Q: What stands out at this site on HicA, the toxin of a Nitrosomonas nitrosa toxin-antitoxin pair?

A: An arginine on one strand, which the starting nanobody meets with both charged and hydrophobic side chains. All structures and binding outcomes here are predictions from modeled complexes, not measurements.

Q: These are the sequences, each numbered sequentially.

Target: MLQSWHHDTPEKYIDPLLVTEYSYTMNKADKLIEKLRNSPNGIGFTDFEAALARLGWKFDRQSGSHRLWISPKGARLPLQANGPKAKGYQVKQFLKIYDQEEKI

Starting nanobody: QVQLVESGGGLVQAGGSLRLSCAASRSSIRGYIMGWYRQAPGKQRELVADISSDGSTKYADSVKGRFTIARDNAKNTAYLQMNSLKPEDTAVYYCNAISYEGEEEPLWGQGTQVTVSS

The predicted pose of the binder on its target:
């Protein structure tokens, strides 16, 4: 009887350690998102596409100069680099989709 | 203000066909990726098909081979031909347009009901 963690914790009881671990896990994604909110013009294009992939977005296809990405819930976002950097308005469009999908 | 208006929905028996239209007003569709989404009761909205301005397409696996998306830039309209309809295709179908350039929000139609009876 070495473990205080309850495998079948009832809905009325929430282990305080579980709440703490959940908060830490959520914080990693929140930090990435906050960096993008604070500096939408400050991310490289390759780094932006890598961030999308880490957040569960899928690259779909290239059409002309645009690279089309699909969100986890099926929203579509065409991207085009501004030289080596992502376009700030496209980062903002991503953030709107992300915020809408996190609320659901 | 750009508006998308869907038409062509209705009630059809399994195995039947429908053609959905999405007419755009006040702006050319040439600068947009046109698409169709659908939402069945109690389910998340899902992408059915889309078509880029260069004509490249994507289809959901569940409709591939049965549905065809097309665009007619001269008529400012996108189409979804739906053949071999199944009860599982029953949903509200939404037209969508996404601009390649600029800061525009995605455009959505009001939706058209498709009901496939067995």
């Amino acid at each position: 009887m070495l473990q205080s963690w309850h495998h079948d914790t009832p809905e009325k009881y929430i282990d305080p350690l579980l709440v703490t671990e959940y908060s830490y896990t959520m914080n990693k994604a929140d930090k990435l998102i906050e960096k993008l909110r604070n500096s939408p013009n400050g991310i490289g294009f390759t780094d932006f596409e890598a961030a999308l992939a880490r957040l569960g977005w899928k690259f779909d296809r290239q059409s002309g100069s645009h690279r089309l990405w699909i969100s986890p819930k099926g929203a579509r976002l065409p991207l085009q680099a501004n030289g080596p950097k992502a376009k700030g308005y496209q980062v903002k469009q991503f953030l709107k989709i992300y915020d809408q999908e996190e609320k659901i | 203000q750009v508006q998308l208006v869907e038409s062509g929905g209705g009630l059809v028996q399994a195995g039947g066909s429908l053609r959905l239209s999405c007419a755009a007003s006040r702006s050319s569709i040439r600068g947009y990726i046109m698409g169709w989404y659908r939402q069945a009761p109690g389910k998340q909205r899902e992408l059915v098909a889309d078509i880029s301005s260069d004509g490249s397409t994507k289809y959901a696996d569940s409709v591939k081979g049965r549905f065809t998306i097309a665009r007619d830039n001269a008529k400012n309209t996108a189409y979804l031909q739906m053949n071999s309809l199944k009860p599982e295709d029953t949903a509200v179908y939404y037209c969508n347009a996404i601009s390649y350039e600029g800061e525009e929000e995605p455009l959505w139609g009001q939706g058209t009901q498709v009901t496939v009876s067995s």

Do K58D, I98L, Y100T and E105P together leave binding intact?

A: No, predicted binding is severely impaired, with no reliable placement on the target. Originally, binder Lys58 and Glu105 form salt bridges with target Asp60 and Lys96. Both pairings become impossible and Asp58 would face a like charge, but no mutation can be singled out.

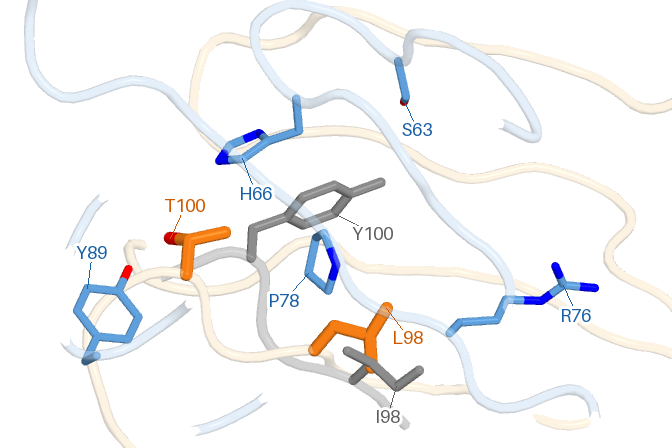
Y100T and I98L near target His66, Arg76 and Pro78, with old side chains gray, new ones orange and target residues blue. In every panel, a dashed line is a polar contact in that particular model; some don't hold up in repeat predictions, and the text doesn't count them.

Q: Does the I51L, T57V, Y100H, E101G variant hold on more tightly?

A: Seemingly not; its predicted grip loosens. Binder positions 51 and 57 stay peripheral, His100 keeps the contacts with target His66, and Gly101 gains backbone hydrogen bonds to target Tyr89 and Gln90. Binder Glu105 stops resting against target Lys96, which may contribute.

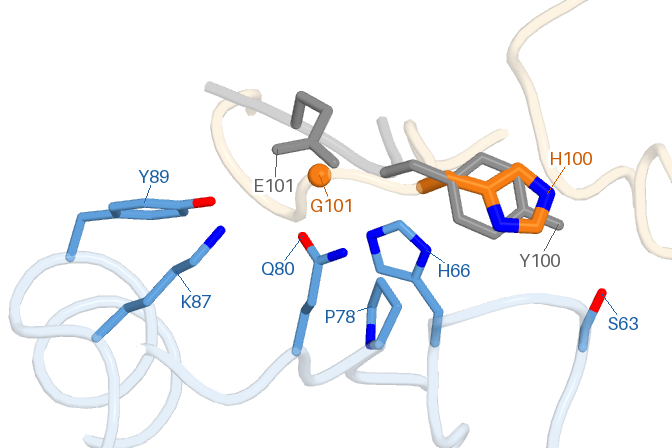
Y100H and E101G with target His66, Gln80 and Tyr89.

Q: Should G102F, in CDR3, bind worse than the working design?

A: Yes, it is expected to. The glycine lightly touches target Tyr89 and Gln93, while phenylalanine only grazes Tyr89. The loop may lose useful flexibility without gaining packing.

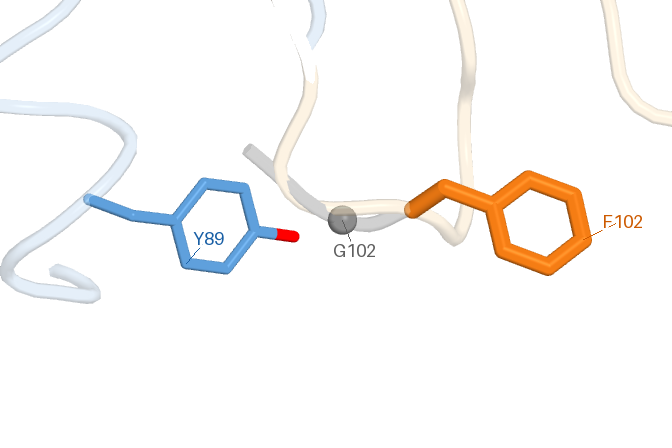
G102F beside target Tyr89.

Q: Would the S56Y variant lose grip?

A: Yes, its predicted grip loosens greatly, and no dependable complex emerges. This CDR2 serine hydrogen-bonds to target Arg61, and a bulky ring probably cannot fit in its place.

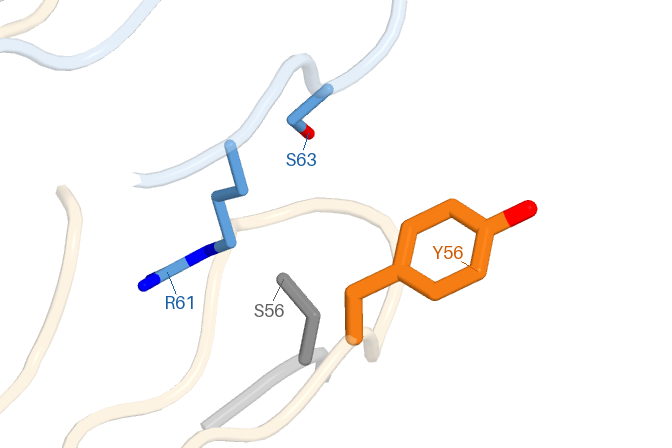
S56Y with target Arg61 and Ser63.

Q: Does I98E compromise recognition?

A: Yes, severely in the prediction, leaving the binding position uncertain. Binder Ile98 lies against target Arg76 and Pro78. Despite the arginine's charge, this spot seems to need hydrophobic contact.

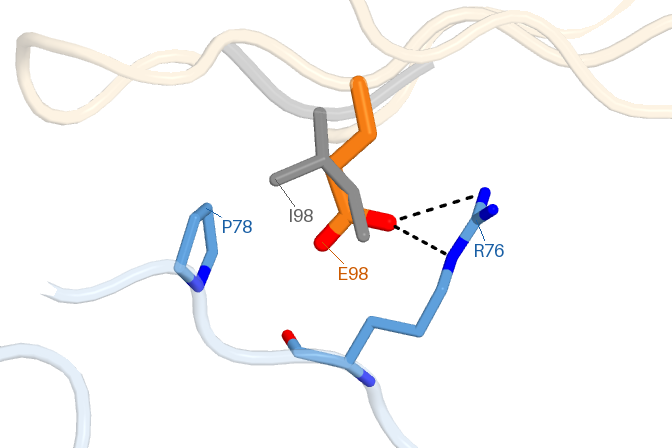
I98E with target Arg76 and Pro78.

Q: What is D50A likely to do to binding?

A: Likely diminish it sharply; the model finds no convincing arrangement. Binder Asp50, in CDR2, forms salt bridges with target Arg61 and Arg76. These apparently outweigh its unfavorable closeness to target Asp60.

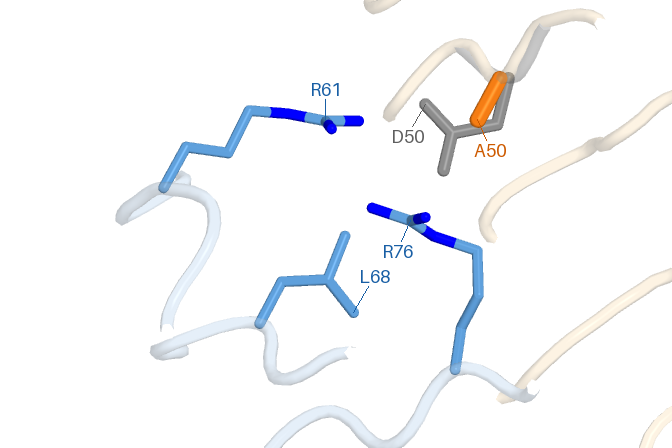
D50A, overlaid on the earlier design's pose, with target Arg61 and Arg76.

Q: Does Y100R leave binding intact?

A: No, it impairs predicted binding. Like tyrosine, this CDR3 arginine leans on target His66 and hydrogen-bonds to it through the backbone, so the contacts don't explain the loss.

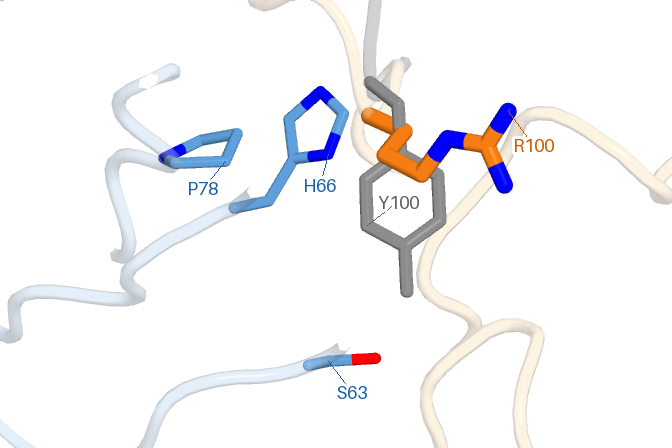
Y100R with target Ser63, His66 and Pro78.

Q: Does the S56R, S99N, Y100F, G102K variant hold on more tightly?

A: Seemingly not; its predicted grip is far looser, with no settled position. Arginine replaces the binder serine that bonds to target Arg61, suggesting crowding and repulsion, though the other mutations may share responsibility.

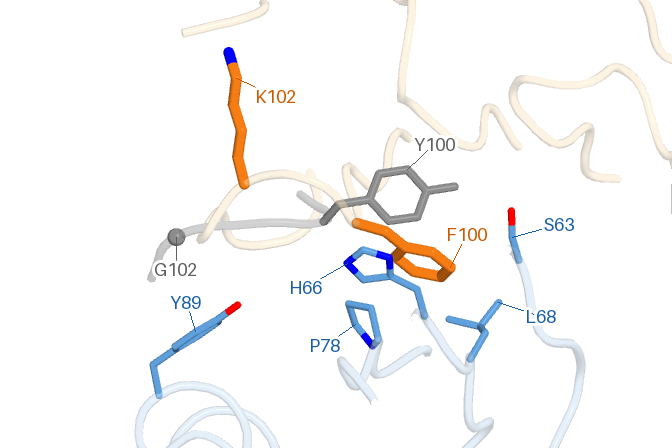
Y100F and G102K with target His66, Pro78 and Tyr89.

Q: Should we expect worse binding from S52N, T57K, K58H and Y100G?

A: Yes, far worse, and the modeled placement is unreliable. They replace binder side chains that engage target Arg61, Asp60 and His66, and put lysine near Arg61. Their effects cannot be separated.

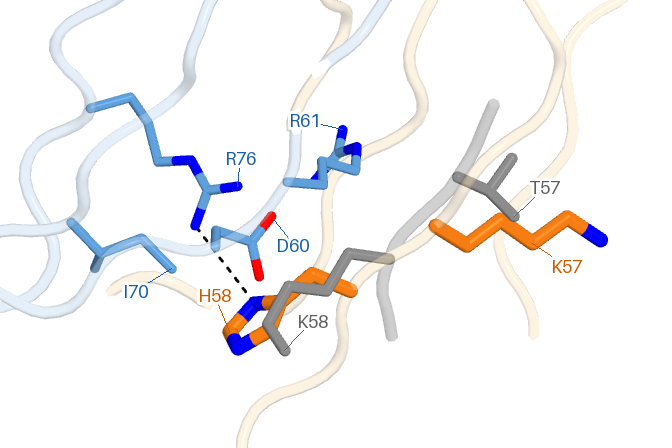
K58H and T57K with target Asp60, Arg61 and Ile70.

Q: Would the D54L variant lose grip?

A: Yes, its predicted grip loosens. This CDR2 aspartate hydrogen-bonds to target Ser63, whereas leucine merely brushes Ser63 and Gly64. Binder Ser52 switches from target Arg61 to Ser63, apparently without compensating.

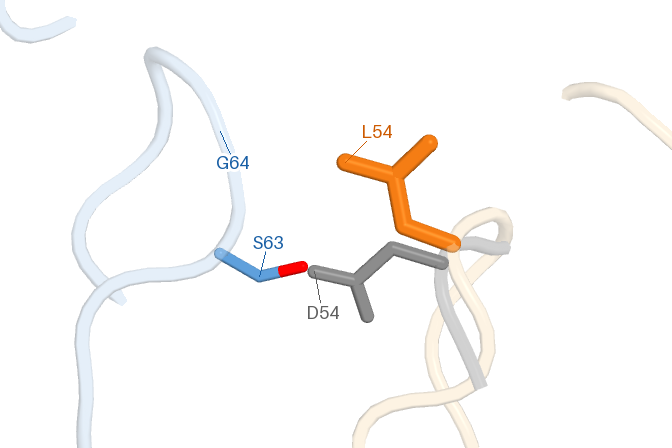
D54L with target Ser63 and Gly64.

Q: Do R30S, I98L, Y100D and E105P compromise recognition?

A: Yes, predicted recognition suffers. Binder position 30 stays off the interface, and Leu98 and Asp100 preserve their predecessors' contacts. Pro105 forfeits the salt bridge and packing with target Lys96, a plausible but unisolated cause.

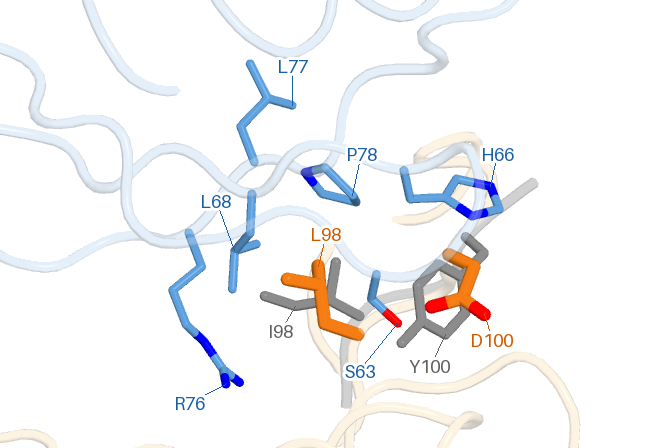
Y100D and I98L with target His66, Arg76 and Pro78.

Q: What is Y100M likely to do to binding?

A: Likely enhance it, so it enters the working design. Methionine keeps the packing and backbone bond with target His66. In the binder's CDR2, Ser52 trades target Arg61 for Ser63, while Asp54 and Ser56 gain hydrogen bonds to Gly64 and Arg61. A flexible, uncharged side chain may let the loops settle better.

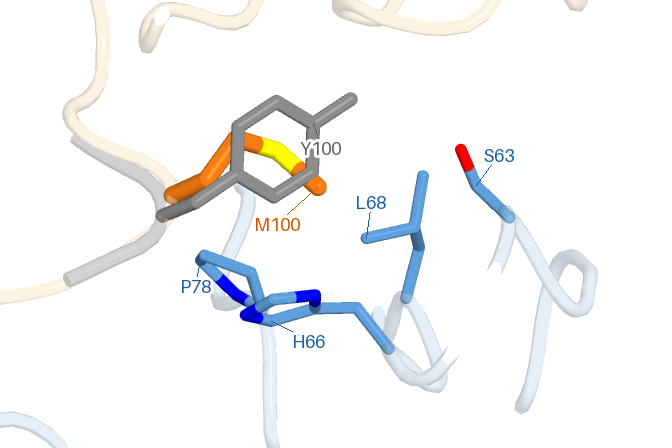
Y100M with target Ser63, His66 and Leu68.

Q: Does K58Y leave binding intact?

A: Yes, and it improves predicted binding, so it is carried forward too. Tyrosine gives up lysine's salt bridge with target Asp60 but still lies against Asp60 and Ile70. Binder Ile33 also replaces Leu47 against target Arg76. Covering this patch may matter more than pairing charges.

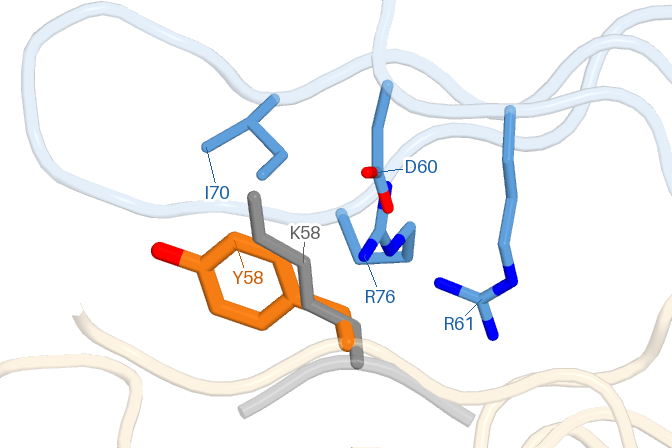
K58Y with target Asp60, Arg61 and Ile70.

Q: Does the D54S, Y58F, I98V, E103L variant hold on more tightly?

A: Seemingly not; its predicted grip loosens greatly. Binder Ser54 still bonds to target Ser63, and Leu103 still meets Tyr89. But Phe58 loses the snug contact with target Asp60 and Ile70, and Val98 no longer rests on Arg76. These losses may add up.

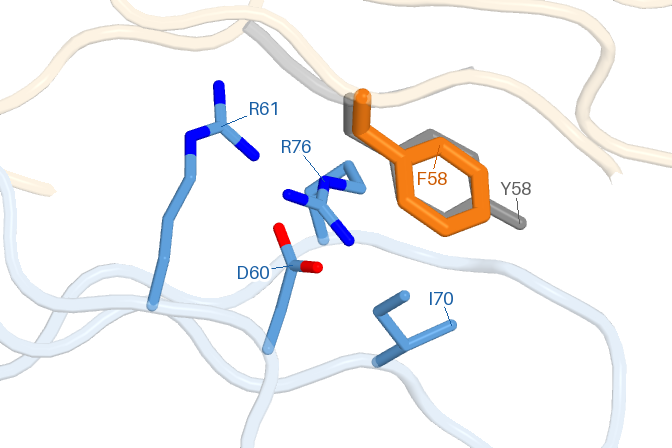
Y58F with target Asp60, Arg61 and Ile70.

Q: Should S52R, S56Q, T57V and Y58H bind worse than the working design?

A: Yes, far worse in the prediction, with no trustworthy complex. The binder serines that bond to target Ser63 and Arg61 grow larger, and the tyrosine covering Ile70 goes. Crowding is plausible, though no mutation is isolated.

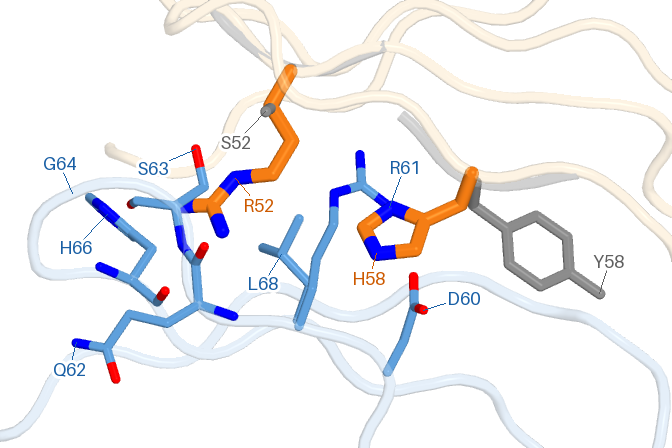
S52R and Y58H, overlaid on the earlier design's pose, with target Asp60, Arg61 and Ser63.

Q: Would the S28T, G31N, I33L, S99L variant lose grip?

A: No, its predicted grip tightens, and all these mutations join the working design. Binder positions 28 and 31 make no lasting contact, and 99 still skims target Pro78. Leu33 keeps target Arg76 but leaves Leu68 and Pro78. Elsewhere, binder Leu47 returns to Arg76 and Glu101 gains a salt bridge with target Lys87. The gain may be indirect and belongs to the group.

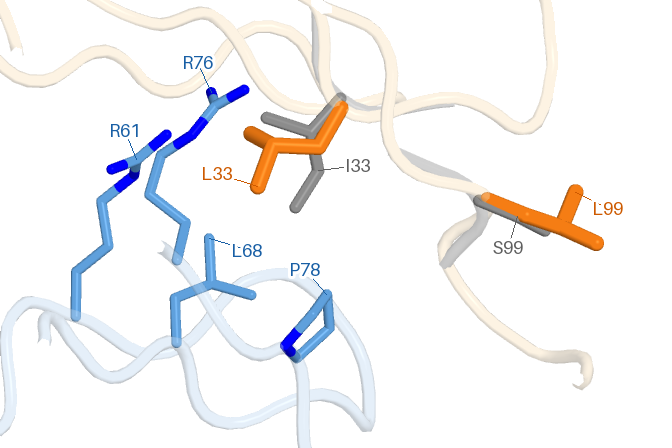
I33L and S99L with target Leu68, Arg76 and Pro78.

Q: Does L33Y compromise recognition?

A: Yes, predicted recognition is weaker. This CDR1 tyrosine reaches target Leu68 and Pro78 and exchanges packing against Arg76 for a backbone hydrogen bond. Binder Asp54 loses its packing with target Ser63 and its bond to Gly64, so the ring may displace CDR2.

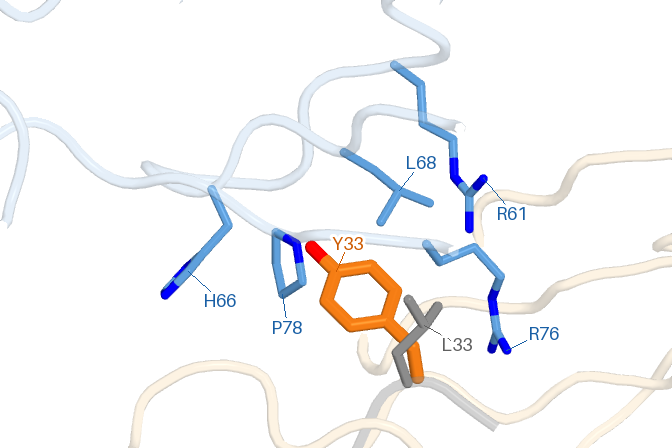
L33Y with target Leu68, Arg76 and Pro78.

Q: Which design is best overall?

A: The one carrying S28T, G31N, I33L, K58Y, S99L and Y100M. It is predicted to bind far better than the start, with a confidently modeled interface.

Final nanobody: QVQLVESGGGLVQAGGSLRLSCAASRSTIRNYLMGWYRQAPGKQRELVADISSDGSTYYADSVKGRFTIARDNAKNTAYLQMNSLKPEDTAVYYCNAILMEGEEEPLWGQGTQVTVSS

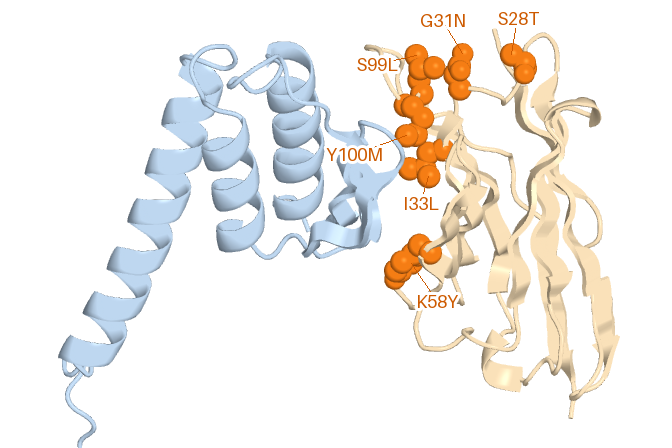
The final complex, with the target pale blue, the binder pale orange and side chains that differ from the start as orange spheres.

Q: What does this target want from a binder?

A: The predictions favor an acid at binder position 50, between target Arg61 and Arg76. Around Arg76, they favor aliphatic side chains at 33, 47 and 98, with hydrogen bonds from binder Tyr37 and Asn96. Along target Arg61 to Gly64, they favor small polar residues at binder positions 52, 54 and 56.

Tyrosine at 58 suits target Asp60 and Ile70, and methionine at 100 suits His66. The best design also keeps glycine at 102 and glutamates at 101, 103 and 105, facing target Lys87, Tyr89 and Lys96, though those glutamates are only ever changed in groups.

The predictions argue against removing the binder's acid at 50, and against aromatic bulk at 33, 56 or 102, leucine at 54, glutamate at 98 and arginine at 100.